The target is a VOC domain-containing protein from Aeromonas, and the sequence used here may be a single domain of it. Its site is built mostly from β-strands, which offer exposed backbone and hydrophobic side chains, with loops along the margins. A computational model judges predicted interfaces throughout, so neither the structures nor the changes in binding are measured.

Target sequence: MFDHVEIKVVRFDSCQHFYATVLAPLLIELKWSDEAAAGFGLMGRDHVGFLIERGQQGASCHLAFRADDATQVDAFHHAGIKAGFACNGLPGLRPHGLRPHYAPNYYAAFLGDPDGSNIEAMTYIESSHAANTSQHCATQQKALHSVNPGPEKYT

Starting minibinder: LSDLVFEFKLKPDASVRIFDPNAEVERTEDEVIVKRDGEEIKVSGKNLEVETKDGSIKITAKR

This is the structural model for those sequences.
């Protein structure tokens, strides 16, 4: 296990609230915080594996967290929307055309953190669940080799 | 529930920092892979630069 991963955020208080809110359904909780940083880790463990640090420039990234199942992906997204954060992509299956991250039954949802980074929760699901949640991100799956993490990052 | 899974796609001028004094870094044209004990963090982006100091690995996408 890595010691930890750190990203910088500009809107620190709002980002701390965002991550504490949307990661909880993934069983990831705030372990500690002060005025300069906040540390997150899996529930039931002492380790802090993900930190946000106050800084002058945000991460400007697309970051993905693995969920245990589609219910956690849905709850991740719902928690973010209920708290007033930006939707970057509804929970749903991602088309097979997503080249670098191609995998059958890839199920994901996307939120924008207060700094504008794209935050994804994802899992791999069985075909029966996929049929019940056939929410397409339209036909945007043909995005070339774009690293643009917006609604087109359906992986 | 076993792991936090991290995959980063960095926009220009973005960076991420990974702290692990025992991690190994592998680099290709489009990716930096940071490995430790069978775990990986994948960082993708254009013109990636890697700086290693005191157990800290900073990966920055230039431009």
């Amino acid at each position: 296990m890595f010691d930890h991963v750190e990203i910088k955020v500009v809107r620190f208080d709002s980002c701390q609230h965002f991550y504490a809110t949307v990661l909880a359904p993934l069983l990831i909780e705030l372990k500690w915080s002060d005025e300069a940083a906040a540390g997150f880790g899996l529930m039931g463990r002492d380790h802090v594996g993900f930190l946000i640090e106050r800084g002058q420039q945000g991460a400007s990234c697309h970051l993905a967290f693995r969920a245990d199942d589609a219910t956690q992906v849905d709850a991740f997204h719902h928690a973010g929307i209920k708290a007033g954060f930006a939707c970057n992509g509804l929970p749903g299956l991602r088309p097979h055309g997503l080249r670098p991250h191609y995998a059958p039954n890839y199920y994901a949802a996307f939120l924008g953190d207060p700094d504008g980074s794209n935050i994804e929760a994802m899992t791999y699901i069985e075909s029966s669940h996929a049929a019940n949640t056939s929410q397409h991100c339209a036909t945007q799956q043909k995005a070339l080799h774009s690293v643009n993490p917006g609604p087109e990052k359906y992986t | 529930l076993s792991d936090l899974v991290f995959e980063f796609k960095l926009k220009p001028d973005a960076s991420v920092r990974i702290f692990d004094p025992n991690a190994e870094v592998e680099r290709t044209e489009d990716e930096v892979i940071v490995k430790r004990d069978g775990e990986e963090i994948k960082v993708s982006g254009k013109n990636l630069e890697v700086e290693t100091k005191d157990g800290s690995i900073k990966i920055t996408a230039k431009r």

The starting binder pairs its first strand with the backbone of target H62 and A64, and its second with that of target D3, H4 and E6. Each round mutates the working design, the best so far, and is compared with it.

The first round changes F to Y at position 8 and K to E at position 35, and predicted affinity decreases sharply. Binder F8 lies against target V5, I7, C61 and L63, a largely nonpolar patch that may suit a hydroxyl poorly, while K35 only grazes target F2. The model cannot place the variant reliably, and neither mutation can be blamed alone.

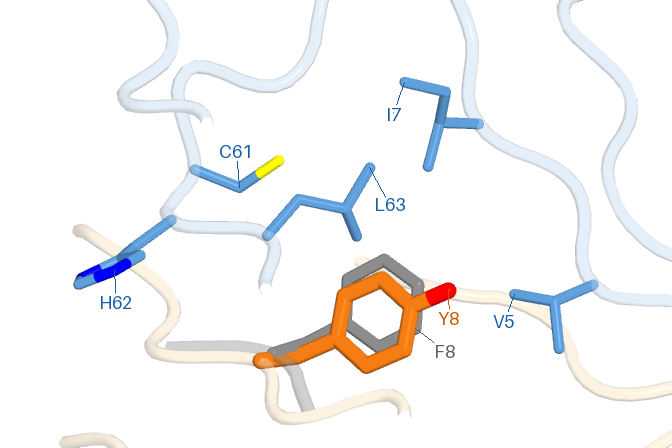
F to Y at position 8, with the old side chain gray, the new one orange and target V5, I7, C61, H62 and L63 blue. The close-ups each come from a single predicted structure, whose polar contacts are dashed; some don't hold up in repeat predictions, and the text doesn't count them.

Next come K to T at position 9, K to V at position 11 and A to L at position 14. The variant is far less likely to bind, by the model. Binder K9 and K11 make backbone hydrogen bonds with target H62 and S60, and A14 sits against target A59 and S60. Leucine might crowd that spot, but without a dependable pose this is conjecture.

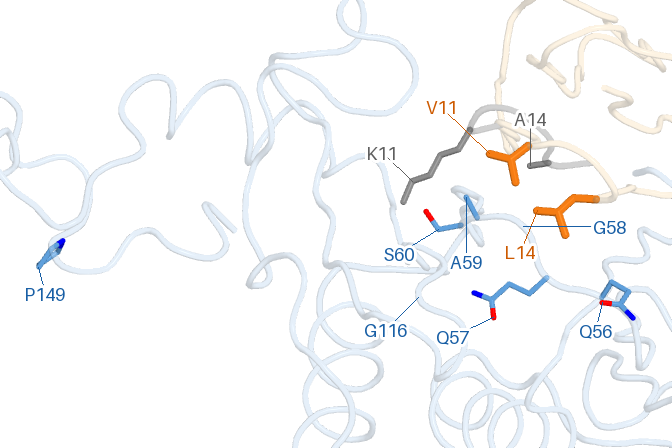
A to L at position 14 and K to V at position 11, near target G58, A59 and S60.

With L to F at position 1 and I to S at position 18, computed binding goes down steeply. Binder L1 only skims target D68, and I18 brushes target F2, H4 and V5. These faint contacts do not explain the loss, and the variant's placement is uncertain.

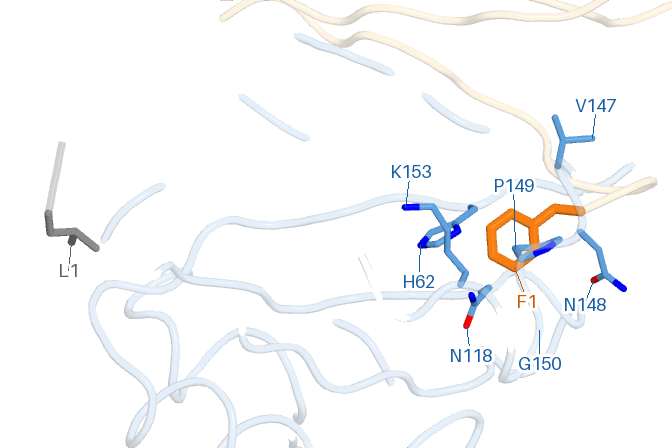
L to F at position 1, with the variant laid onto the earlier design's pose, near target H62, N118 and P149.

The following round combines D to N at position 3, E to A at position 7 and K to L at position 42, and predicted affinity increases. Binder N3 now rests on target F2. Binder A7 keeps its backbone bond to target A64 and adds contact with target L98. Binder L42 leans on target R99, where lysine had no lasting partner, and binder L4 gains a backbone bond to target R66. Shedding charges may let these surfaces approach more closely, though the credit cannot be divided. All three mutations enter the working design.

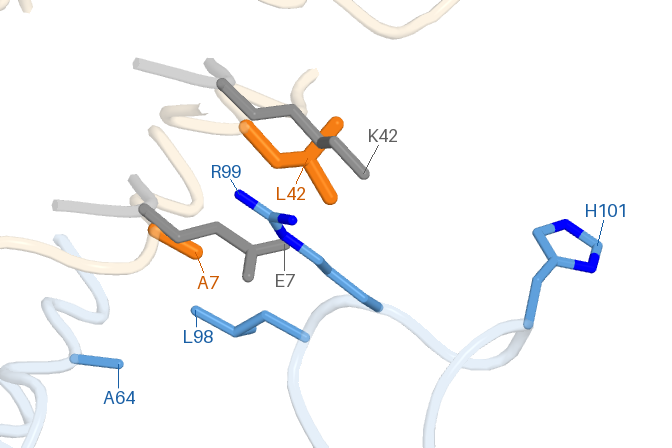
E to A at position 7 and K to L at position 42, with target A64, L98, R99 and H101.

Changing F to I at position 6, D to W at position 20 and L to K at position 42 leaves computed binding about level. Isoleucine retains the backbone bond to target A64 and contact with target R66 and M122, but no longer reaches R99 or Y124. Tryptophan stays on target F2 without aspartate's hydrogen bond to target D3, and lysine lets go of target R99. These contacts may be dispensable, or the effects may offset one another. The working design stands.

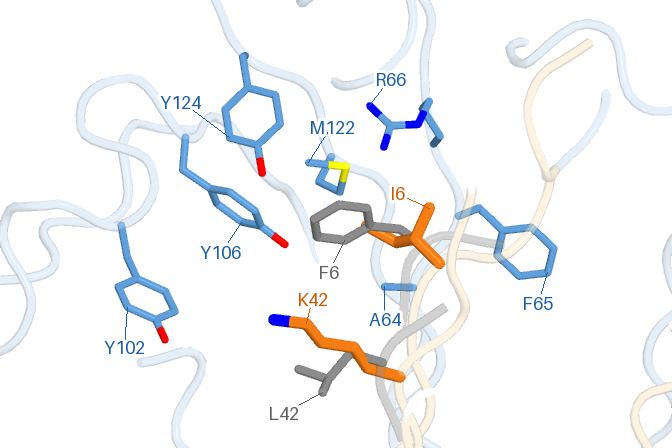
F to I at position 6 and L to K at position 42, with target A64, R66, M122 and Y124.

Together, D to M at position 13, R to Q at position 17 and E to K at position 40 are expected to hurt. Position 13 has little contact either way, and position 17 keeps its backbone bond to target E6. Binder E40, however, forms a salt bridge with target R99, and lysine puts a positive charge there instead. Repulsion is a plausible cause, especially as binder L42 also loses R99 and binder D20 ends up near the like-charged target D3. The set is dropped.

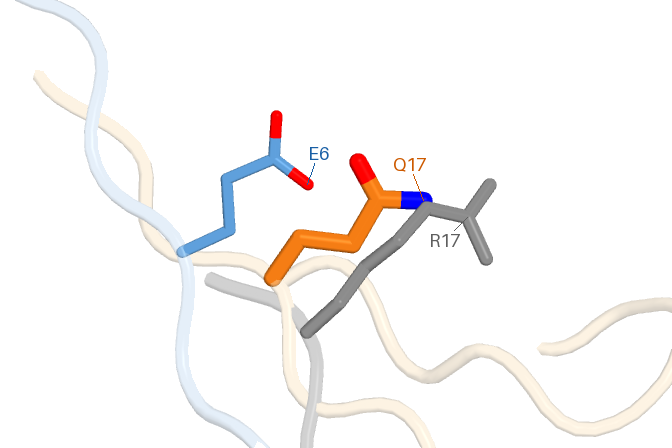
R to Q at position 17, beside target E6.

A variant with L to W at position 10, K to S at position 11 and E to D at position 39 underperforms badly in silico. Tryptophan gains no real contact. Serine hydrogen-bonds to the backbone of target S60 in place of the earlier backbone pairing, and the shorter aspartate loses glutamate's bond to target M1. The whole binder shifts, pulling its L4 off target I28 and L42, so the damage appears to spread beyond the mutated sites.

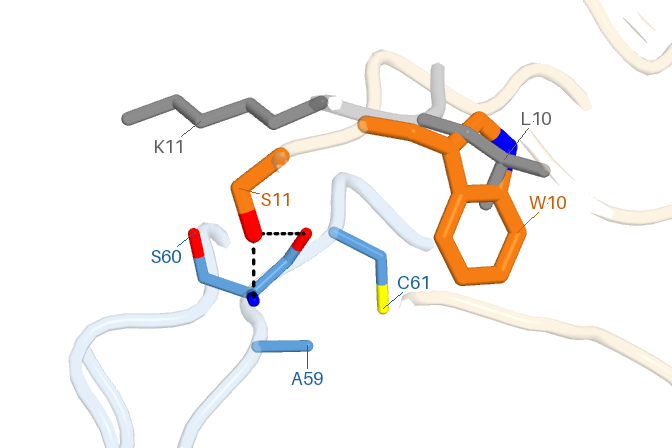
K to S at position 11 and L to W at position 10, with target A59, S60 and C61.

On its own, F to Y at position 8 makes the design much less likely to bind, by the model. The ring still lies on target V5, I7 and L63, but the backbone bonds from binder L4 to target R66 and from binder K11 to target S60 disappear. Tyrosine differs only by a hydroxyl, so accommodating that polar group among hydrocarbons probably disturbs the strand at both ends. Phenylalanine stays.

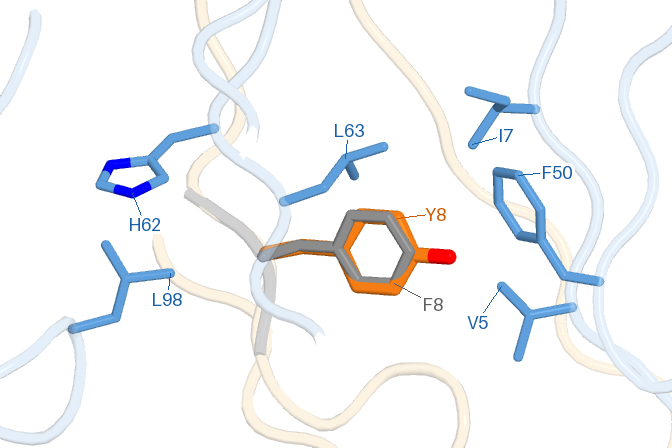
F to Y at position 8, among target V5, I7, F50 and L63.

The single mutation L to T at position 10 brings a large decrease in predicted affinity. Both residues merely graze target S60, yet the pose moves. Binder V5 now pairs with target A64 and binder A7 with target H62, which suggests that the strand has slipped out of register, and binder L4 leaves target I28, L42 and G49. Since the tryptophan variant also shifted, leucine may help hold the binder's own shape. It is retained.

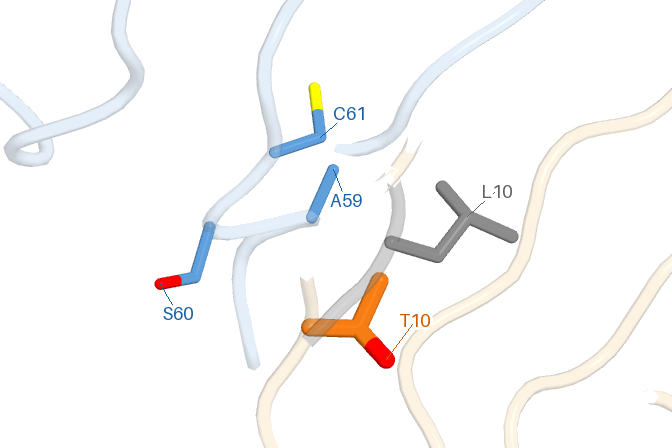
L to T at position 10, next to target A59, S60 and C61.

Pairing A to L at position 14 with F to L at position 19 is expected to hurt severely. Binder F19 bonds through its backbone to target D3 and H4 and lies against H4 and E6, a surface that leucine may cover less well. However, the model finds no trustworthy pose, as with the earlier variant carrying leucine at 14, so either mutation could be responsible.

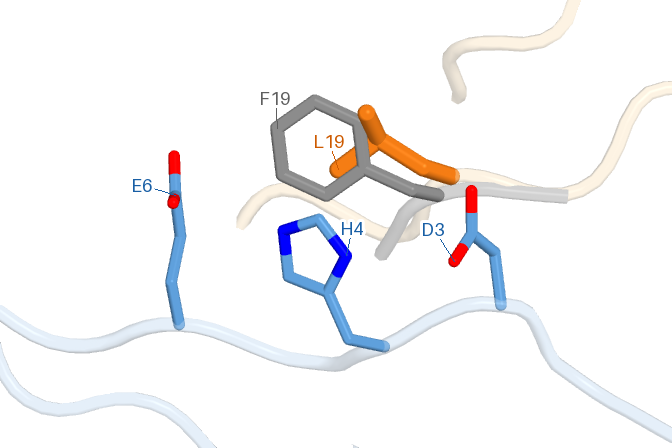
F to L at position 19, with target D3, H4 and E6.

With L to F at position 4 and K to Q at position 9, computed binding goes up. Binder F4 keeps leucine's contacts with target I28, L42 and G49 and extends to target G41, F50 and F65. Glutamine preserves lysine's backbone bond to target H62 and its contact with target L98. Fuller filling of an aromatic pocket is the likelier explanation, although neither mutation is tested alone. Both are carried forward.

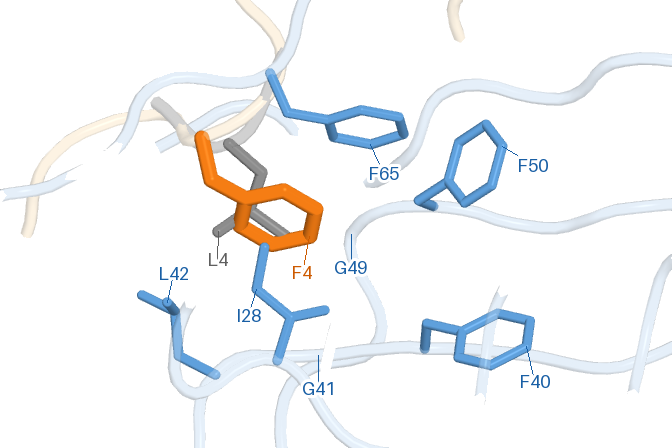
L to F at position 4, surrounded by target I28, G41, L42, G49, F50 and F65.

Predicted affinity decreases when the only change is R to L at position 36. Both side chains touch target F2, but binder E40 loses contact with target R99. Arginine's length or charge may help organize this edge of the binder, though the contacts give only a partial account. Arginine remains.

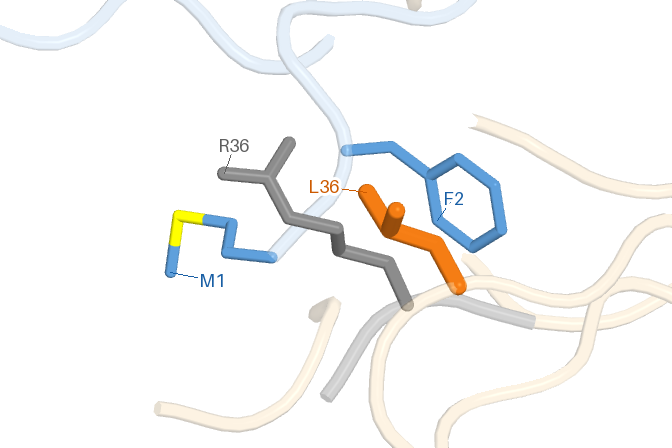
R to L at position 36, near target M1 and F2.

Introducing F to M at position 6 and D to L at position 20 makes little difference in silico. Methionine holds on to target A64 and R66, exchanging R99 and M122 for L98. Leucine leaves target F2, as do binder I18 and R36, while binder E31 gains a salt bridge with target R99. Gains and losses seem to balance, and the working design is unchanged.

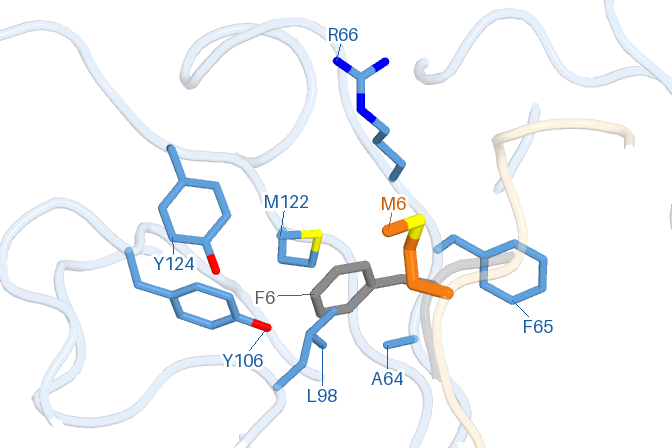
F to M at position 6, with target A64, R66, L98 and M122.

After Q to L at position 9, predicted affinity is essentially the same. The backbone bond to target H62 and the contact with target L98 both persist. Lysine makes them too, which suggests that they depend little on side-chain polarity. Glutamine is kept.

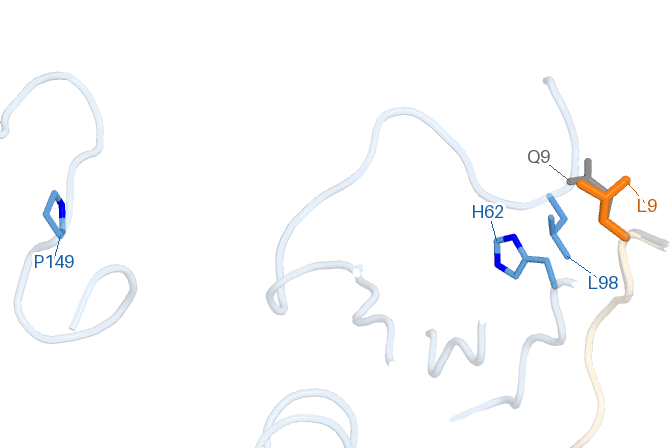
Q to L at position 9, with target H62, L98 and P149.

The variant with S to H at position 2 outperforms the working design in silico. Histidine, like serine, only brushes target M1 and L42. Binder A14 gains contact with target A59, but it also did so in the two preceding neutral rounds, so the contacts leave the improvement unexplained. Histidine joins the working design.

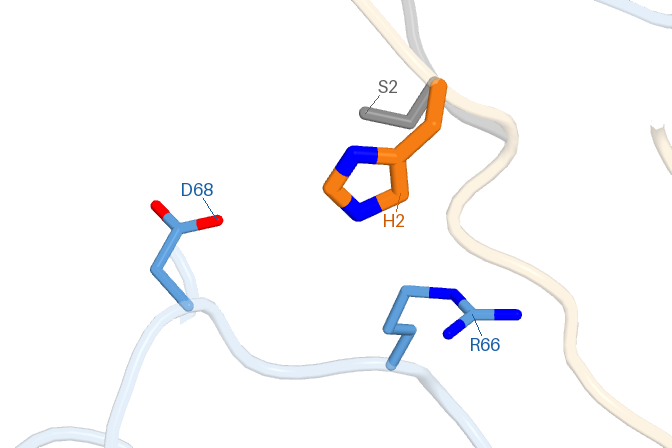
S to H at position 2, near target R66 and D68.

Combining K to M at position 11 with L to E at position 42 sends computed binding down. Methionine preserves the contacts with target S60, and glutamate stays against target R99 while adding a salt bridge. An attractive new pairing evidently does not guarantee a gain. The cost may lie in either mutation, and both are discarded.

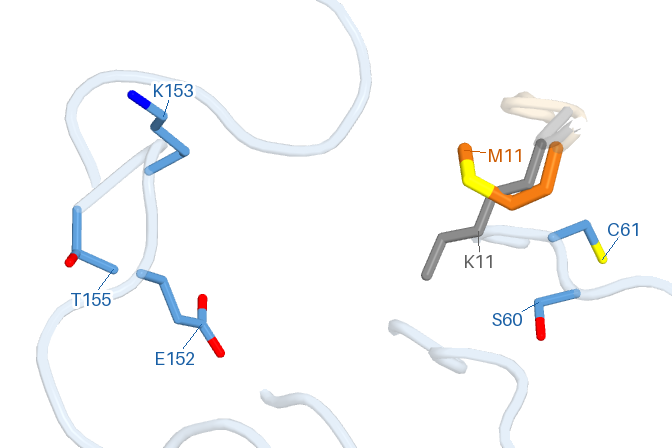
K to M at position 11, with target S60, C61 and E152.

The best design overall carries H2, N3, F4, A7, Q9 and L42. Its modelled interface is confident, and it is far more likely to bind than the starting design, by the model.

Final sequence: LHNFVFAFQLKPDASVRIFDPNAEVERTEDEVIVKRDGEEILVSGKNLEVETKDGSIKITAKR

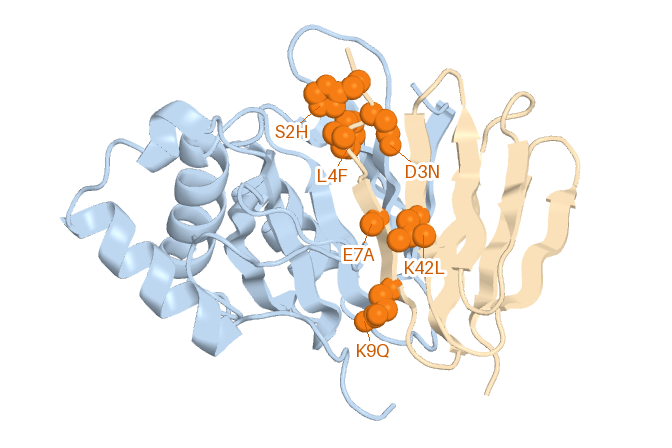
The final complex, with the target pale blue, the binder pale orange and the side chains that differ from the start as orange spheres.

The predictions favor a binder that pairs with both exposed stretches of target backbone, using positions 4 to 11 along target S60 to R66 and positions 17 and 19 along target D3 to E6. They favor phenylalanine at binder position 4, in the pocket by target F50 and F65, and at position 8, against target V5, I7 and L63. Binder position 6 appears to accept several sizeable hydrophobic residues, and position 9 takes glutamine or leucine equally well. Around target L98 and R99, the preferred binder combination is a small A7, an acidic E40 and a nonpolar L42. Near the target's N-terminus, the model prefers histidine at binder position 2 and arginine at 36.

The clearest things to avoid are tyrosine at binder position 8 and threonine at 10. Leucine at 14, lysine at 40 and replacements for K11 or F19 also warrant caution, though they are tested only alongside other mutations.